A binder to this site on a Dictyostelia DNA/RNA-binding protein Alba-like domain-containing protein must cover a chemically mixed surface. Nonpolar side chains on helices and strands lie among charged and hydroxyl groups, which are costly to bury without a partner. The binder is a nanobody, numbered sequentially along its chain, as is the target. All structures and outcomes here are computed, with no affinity measured.

Target sequence: MKMSNTNNNSADVTVINNTKKIKISSDVSKSLFYFSDLTARFLESEEFVDISGLGKAVSKVITTIDHLSSKNVVNVVKVHTGINSNVELVVRVSKGSGHSEYLKSMEERKSRNPTTNE

Starting nanobody: QVQLVESGGGLVQAGDSLRLSCAASGRTTGQPIAGWFRQALGKEREFVAVIVSSRGKTYYTDSVKGRFTISRDNAKNTVYLQMNSLKPEDTAVYYCARNLFVWDKGKTPGIEYFYWGQGTQVTVSS

Predicted starting complex, target first:
């Protein structure tokens, strides 16, 4: 199954050792909600998803995980430093008990405001 | 103006304990994610510990599991790192990092801001 927001030109998603890795940037055009929704969608078919960020983007990794964890959308499996000349935080997550409810809420938001972006 | 200030570092012997504190100055609130990182001389900054979500789940790098404990006192807006059974390889500058909601001129309400502390030196002699 192909994820609708995954593309060949995106630096947002890679696959490392058969695990999807979402690379969070400090780009202000993409909010924590964009990355939260992307994570939830990948967890529909993936057992694990890695979420990572470099330098200033570490804060967006943390806020994305805090958002998802606060709603039980994910379980945090592992947190570690990536190999890099700058700090890279990598968080591995799995599906939590609130995942289905989150997906329904996400689709409901889009139906109410089809032109609204994150 | 919000700043993170680490304290509690120092020179100790192998096997000793230290407790690091990370206090936030200024008006802040919330239950943010907080963590500790360290940088040894000639090495890259590495992850040590994080407390994730408001429910207080904690995670550690493997080399400190069972020896270090991260905790948070929300009433004091302070994060701690209890470091037991210290080893020479724990020698590093320790940095705290936190997401905080701030009420400050020039900041957008309802947005978390990410802060690093200035670091505190921990030196463990053999």
């Amino acid at each position: 199954m192909k994820m609708s927001n995954t593309n060949n030109n995106s630096a947002d998603v890679t696959v490392i050792n058969n695990t999807k890795k979402i690379k969070i940037s400090s780009d202000v055009s993409k909010s924590l909600f964009y990355f939260s929704d992307l994570t939830a969608r990948f967890l529909e078919s993936e057992e694990f998803v890695d979420i990572s960020g470099l330098g200033k983007a570490v804060s967006k990794v943390i806020t994305t995980i805090d958002h998802l964890s606060s709603k039980n959308v994910v379980n945090v499996v592992k947190v570690h430093t990536g190999i890099n000349s700058n700090v890279e935080l990598v968080v591995r997550v799995s599906k939590g008990s609130g995942h289905s409810e989150y997906l329904k809420s996400m689709e409901e938001r889009k139906s109410r405001n089809p032109t609204t972006n994150e | 103006q919000v700043q993170l200030v680490e304290s509690g570092g120092g020179l100790v012997q192998a096997g000793d304990s230290l407790r690091l504190s990370c206090a936030a100055s200024g008006r802040t609130t919330g239950q943010p994610i907080a963590g500790w990182f360290r940088q040894a001389l000639g090495k890259e900054r590495e992850f040590v510990a994080v407390i994730v979500s408001s429910r207080g789940k904690t995670y550690y790098t493997d080399s400190v599991k069972g020896r270090f404990t991260i905790s948070r006192d929300n009433a004091k807006n302070t994060v701690y790192l209890q470091m037991n059974s210290l080893k020479p390889e724990d020698t590093a500058v320790y940095y705290c990092a936190r997401n905080l909601f701030v009420w400050d001129k020039g900041k957008t309400p309802g947005i978390e801001y990410f802060y690093w502390g200035q670091g505190t030196q921990v030196t463990v002699s053999s």

At the start, binder I33 and F114 lie against the target helix bearing I62 and D66, while binder F47 and Y59 cover strand residues including V79. Each variant is compared with the incumbent, the best design so far.

## Variant 1: E112I

E112I, in CDR3, is computed to be unfavorable. The glutamate has no stable target contact in the starting model, and with isoleucine the binder cannot be placed reliably. The contacts do not explain the loss.

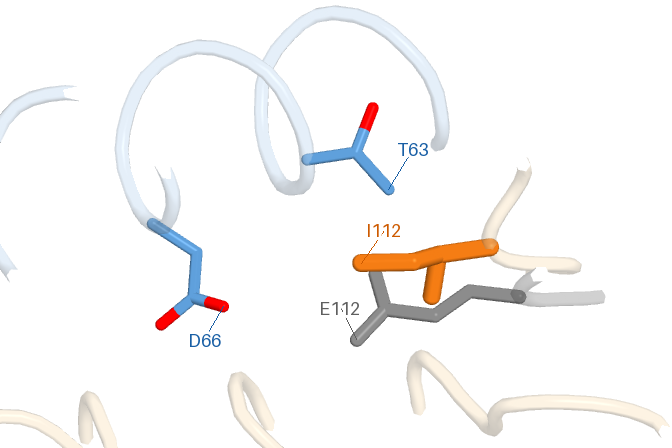
E112I overlaid on the earlier pose near target T63 and D66, with the old side chain gray, the new one orange and target residues blue. Throughout, dashed lines are the polar contacts of just the one model drawn; the text goes by what most predictions agree on, which may be fewer bonds.

## Variant 2: R55T

R55T, in CDR2, is predicted to weaken binding. The arginine rests against target S70, whereas the threonine variant has no dependable pose. A short, branched side chain may be unable to reach that serine.

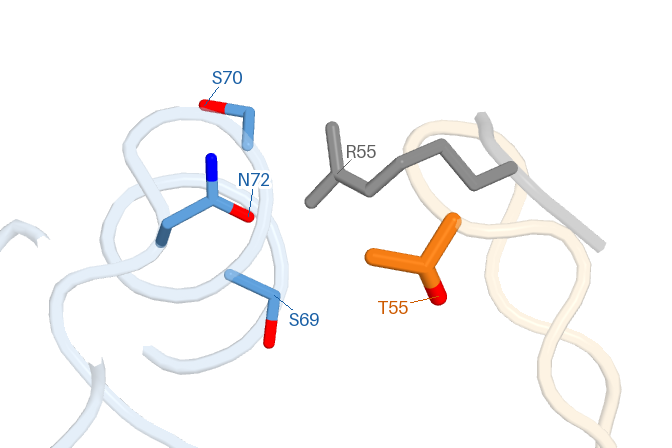
R55T overlaid on the earlier pose near target S69, S70 and N72.

## Variant 3: Q31N+I33Y+Y59M+F114S

Q31N+I33Y+Y59M+F114S is inferior by the score, and its docking is uncertain. Binder Q31 has no steady contact, but I33 meets target I62 and D66, Y59 meets V76 and V79, and F114 meets S59 and I62. Three packing residues change together, so no single swap can be blamed.

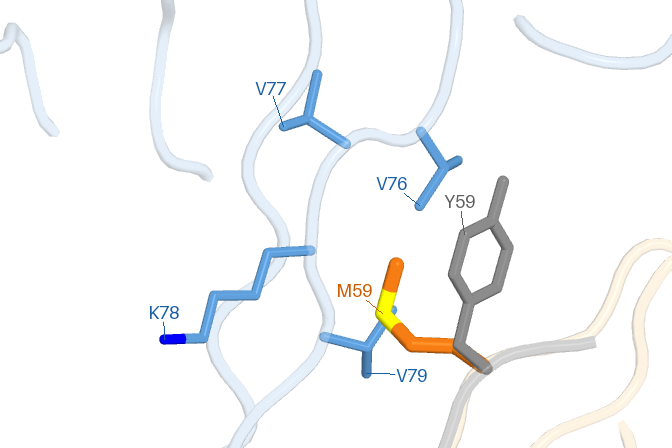
Y59M overlaid on the earlier pose near target V76, V77, K78 and V79.

## Variant 4: I33K

With I33K, in CDR1, predicted binding is reduced. The isoleucine lies against target I62 and D66. Lysine could in principle pair with the aspartate, but no reliable complex emerges, perhaps because a long, charged side chain fits poorly beside I62.

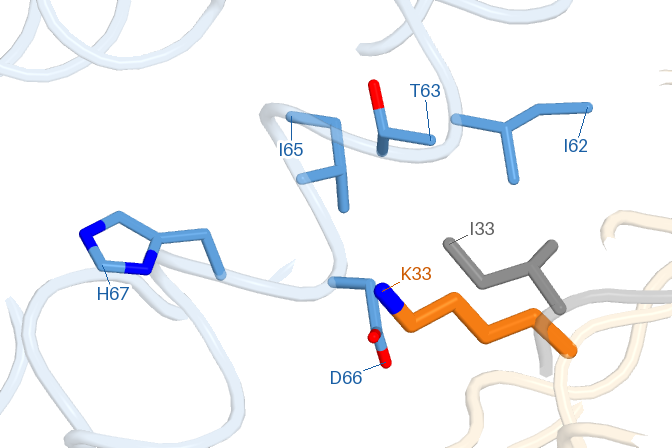
I33K overlaid on the earlier pose near target I62, T63 and D66.

## Variant 5: V52L

V52L, in CDR2, is predicted to strengthen binding greatly and becomes the incumbent. Valine makes no steady contact, while the longer leucine grazes target I62, I65, D66 and S69. Binder S53 gains backbone and side-chain hydrogen bonds to D66, and I33 reaches target T63, although binder E44 loses its hydrogen bond to target S85. The added nonpolar reach probably helps seat CDR2 against the helix.

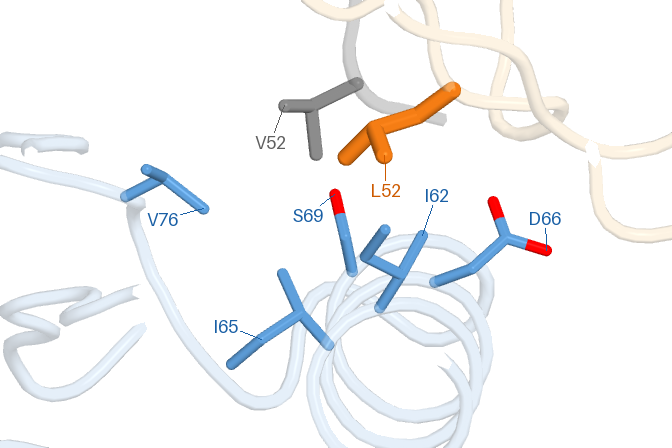
V52L beside target I62, I65, D66 and S69.

## Variant 6: T108Y

T108Y, in CDR3, is superior by the score and is carried forward. Neither side chain contacts the target consistently. Binder F114 picks up packing against target I62, so the effect may be indirect, through the shape of the loop.

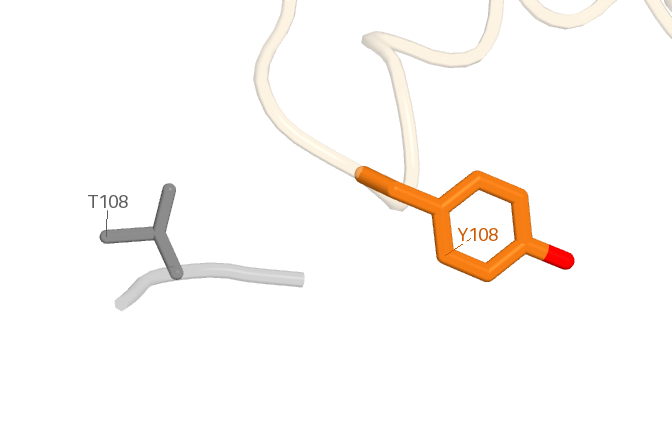
T108Y with the old binder overlaid on the new pose and no target residue close enough to be drawn.

## Variant 7: S53H

The S53H variant, altered in CDR2, is less likely to bind, by the model. Histidine keeps the backbone hydrogen bond to target D66 but loses the serine's side-chain bond. Binder S54 gains a bond to D66 and V50 meets target I62, but F114 moves from I62 to V58, and the salt bridge from binder D62 to target K78 disappears. The ring may be too bulky here.

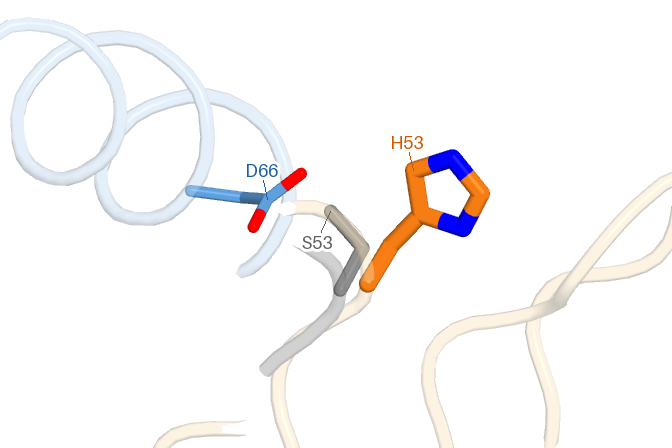
S53H beside target D66.

## Variant 8: N99V

N99V, in CDR3, is computed to be favorable and joins the incumbent. Asparagine only brushes target T63, whereas valine sits against both S59 and T63. Binder F101 gains contact with target L32 and T63, and Y108 with target F33, while F114 leaves I62. A compact nonpolar group is plausibly cheaper to bury here than an amide.

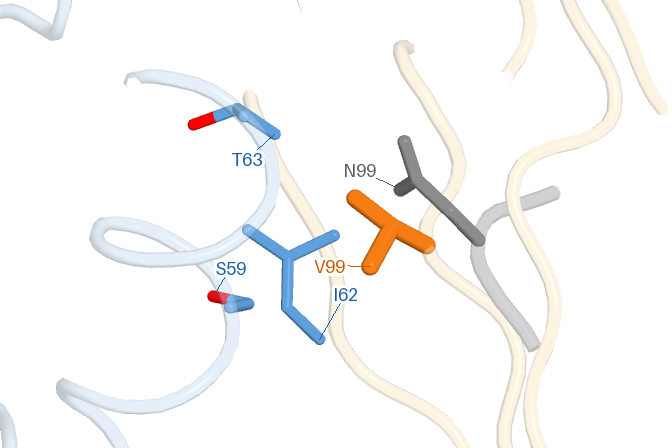
N99V beside target S59, I62 and T63.

## Variant 9: I33S+S53G+K57R+F101Y

Predicted binding is improved by I33S+S53G+K57R+F101Y, and all four swaps are retained. Binder R57 hydrogen-bonds to target S69 and N72, where lysine only skimmed S69. S33 gives up most of the isoleucine's helix packing, G53 keeps just the backbone bond to D66, and Y101 holds target L32 but not T63.

Elsewhere, binder S54 gains a hydrogen bond to D66, R55 contacts S70 and P109 meets target S31. Binder V99 leaves T63, and E112 loses hydrogen bonds it had acquired to target S59 and K60. The gain cannot be assigned to one swap.

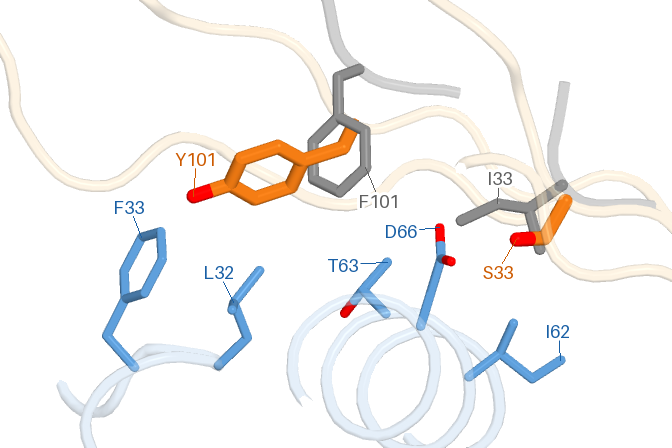
F101Y and I33S beside target L32, F33, I62, T63 and D66.

## Variant 10: R55H

R55H leaves predicted binding essentially unchanged, and the incumbent stays. Histidine keeps contact with target S70 but trades the arginine's hydrogen bond to its backbone for contact and a bond with S69. Binder R57 loses a bond to S69, while S33 gains one to D66. These exchanges appear to balance.

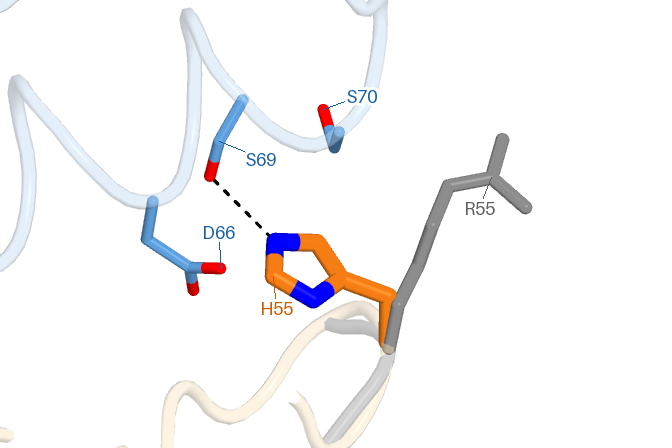
R55H beside target D66, S69 and S70.

## Variant 11: L52K

L52K is computed to be strongly unfavorable. In the incumbent, the leucine fits against target I65 and D66, and with lysine the model finds no trustworthy arrangement. Burying a charge beside I65 probably costs more than pairing with D66 could repay.

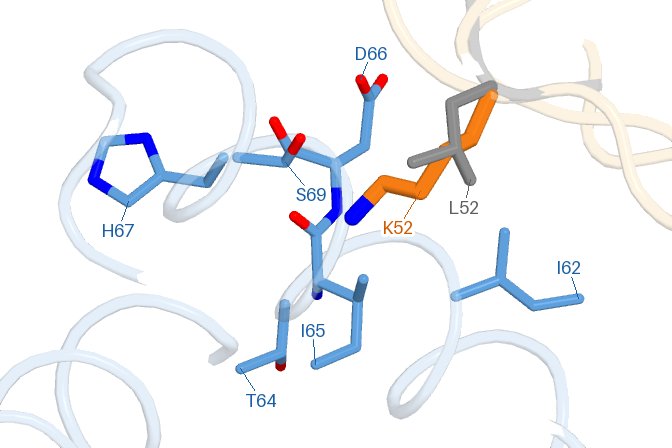
L52K overlaid on the earlier pose near target I62, I65, D66 and S69.

## Variant 12: E112Q

E112Q is far inferior by the score. The glutamate now lies against target S59, K60 and T63, forming a salt bridge with K60 and a hydrogen bond with T63. Glutamine only grazes S59 and T63. Despite new contacts from binder S33 and V99, the bridge to target K78 and packing with target I62 and L32 are lost. Because the two side chains are nearly the same size, the negative charge is the likely requirement.

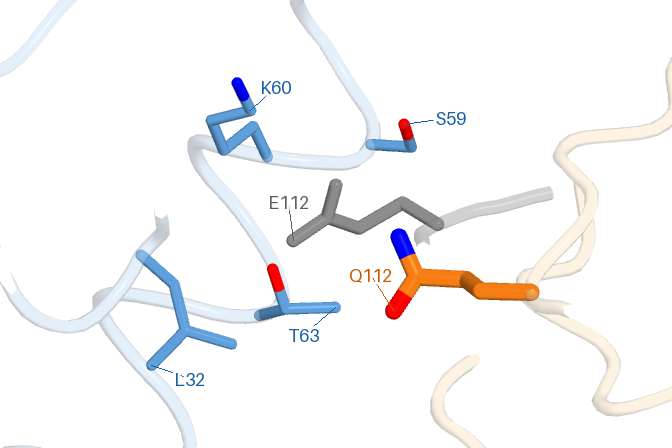
E112Q beside target L32, S59, K60 and T63.

## Variant 13: R57N

R57N, in CDR2, is about equal to the incumbent by the score and is not adopted. Asparagine loses the arginine's hydrogen bonds to target S69 and N72 and has no lasting contact. Binder R55 takes up a bond to N72, which may compensate.

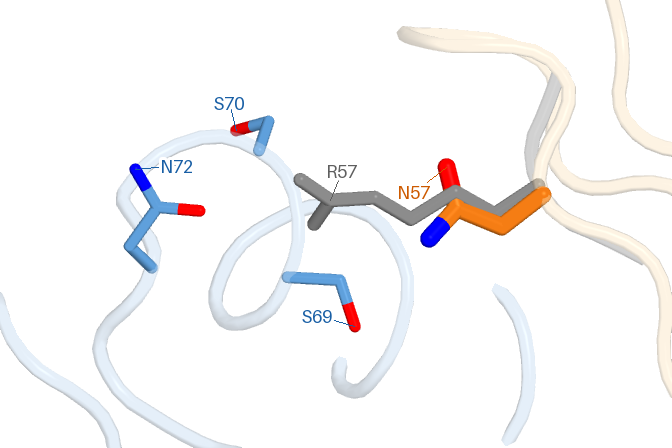
R57N beside target S69, S70 and N72.

## Variant 14: E112Y

E112Y is predicted to weaken binding sharply. Tyrosine lies against target L32 and T63 but forms neither the salt bridge to K60 nor the hydrogen bond to T63. Binder Y101 loses L32, and the bridge to target K78 also goes. Aromatic packing apparently cannot replace the charge pair.

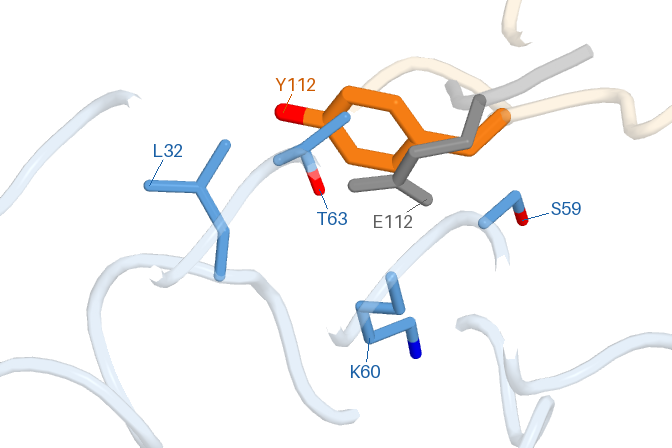
E112Y beside target L32, S59, K60 and T63.

## Variant 15: E112A

With E112A, the nanobody is much less likely to bind, by the model. Alanine keeps none of the glutamate's contacts, the pose shifts, and binder R57 loses its hydrogen bonds to target S69 and N72. This suggests that E112 helps orient the whole binder.

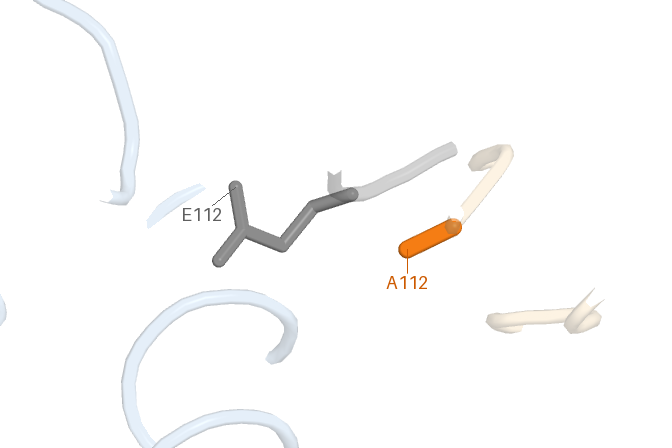
E112A with the old binder overlaid on the new pose and no target residue close enough to be drawn.

## Variant 16: S33R

Predicted binding is greatly reduced by S33R. Serine only brushes target I62 and D66, whereas arginine presses against I62, T63 and D66 and forms a salt bridge with D66. However, binder S54 loses both hydrogen bonds to D66, and R57 loses one to S69. The arginine seems to compete with CDR2 for the aspartate.

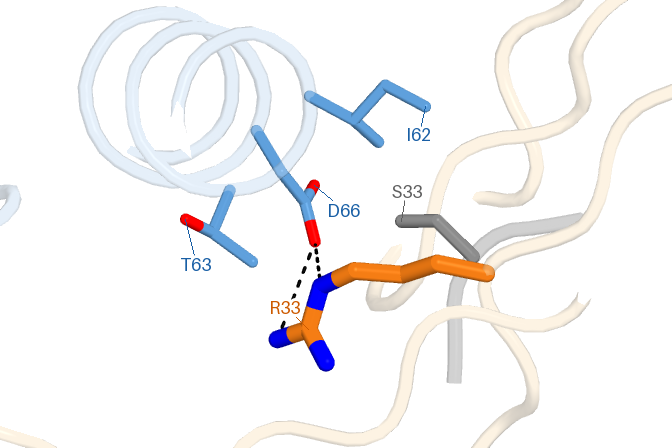
S33R beside target I62, T63 and D66.

## Variant 17: Y59D

Y59D, in CDR2, is computed to be highly unfavorable. The tyrosine covers target V76 and V79, and with aspartate the binder's position becomes uncertain. A short carboxylate is probably a poor cover for these valines, even with target K78 nearby.

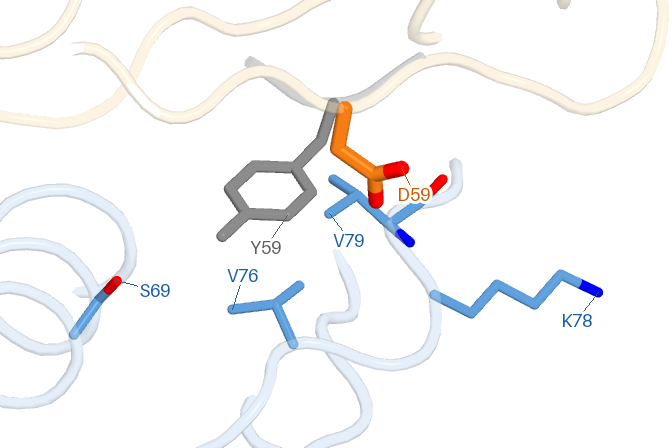
Y59D overlaid on the earlier pose near target V76, K78 and V79.

## What the target favors

The best design is variant 9, which carries I33S+V52L+S53G+K57R+N99V+F101Y+T108Y. It is far superior to the start by the score, and its interface is modelled with confidence.

Final nanobody: QVQLVESGGGLVQAGDSLRLSCAASGRTTGQPSAGWFRQALGKEREFVAVILGSRGRTYYTDSVKGRFTISRDNAKNTVYLQMNSLKPEDTAVYYCARVLYVWDKGKYPGIEYFYWGQGTQVTVSS

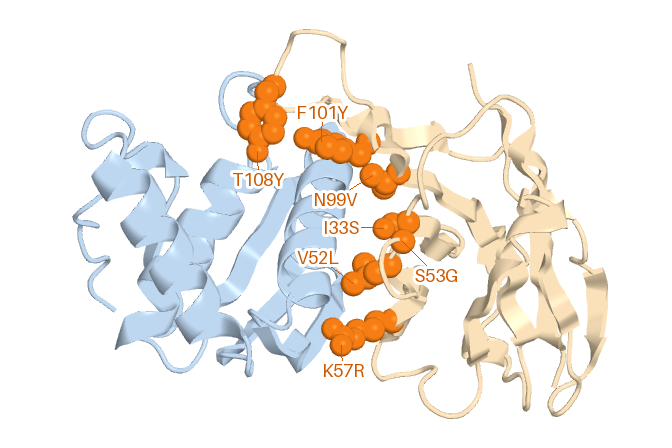
The final complex, with the target pale blue, the binder pale orange and side chains that differ from the start as orange spheres.

The predictions favor nonpolar packing combined with well-placed polar partners. Along the helix, they favor leucine at binder 52 against target I65, valine at 99 against S59 and I62, and glutamate at 112 paired with K60. Target D66 is served by the backbone of binder G53 and by S54, with a small residue at 33 leaving them room.

On the strands, the modelled interface rests on aromatic side chains, binder Y59 over V76 and V79 and F47 over V79, H80 and L89, with binder D62 bridging to K78. Binder Y101, W103 and P109 cover target L32 and F33. Of these residues, only Y59 is replaced on its own. Tyrosine at 108 is favored despite having no steady contact in the final model.

The edge near target S69 and N72 is more tolerant, accepting histidine at binder 55 or asparagine at 57, although threonine at 55 fares worse in the starting design. The predictions disfavor losing the negative charge at 112, lysine at 52, aspartate at 59, histidine at 53, and long basic side chains at 33, even one that forms a salt bridge with target D66.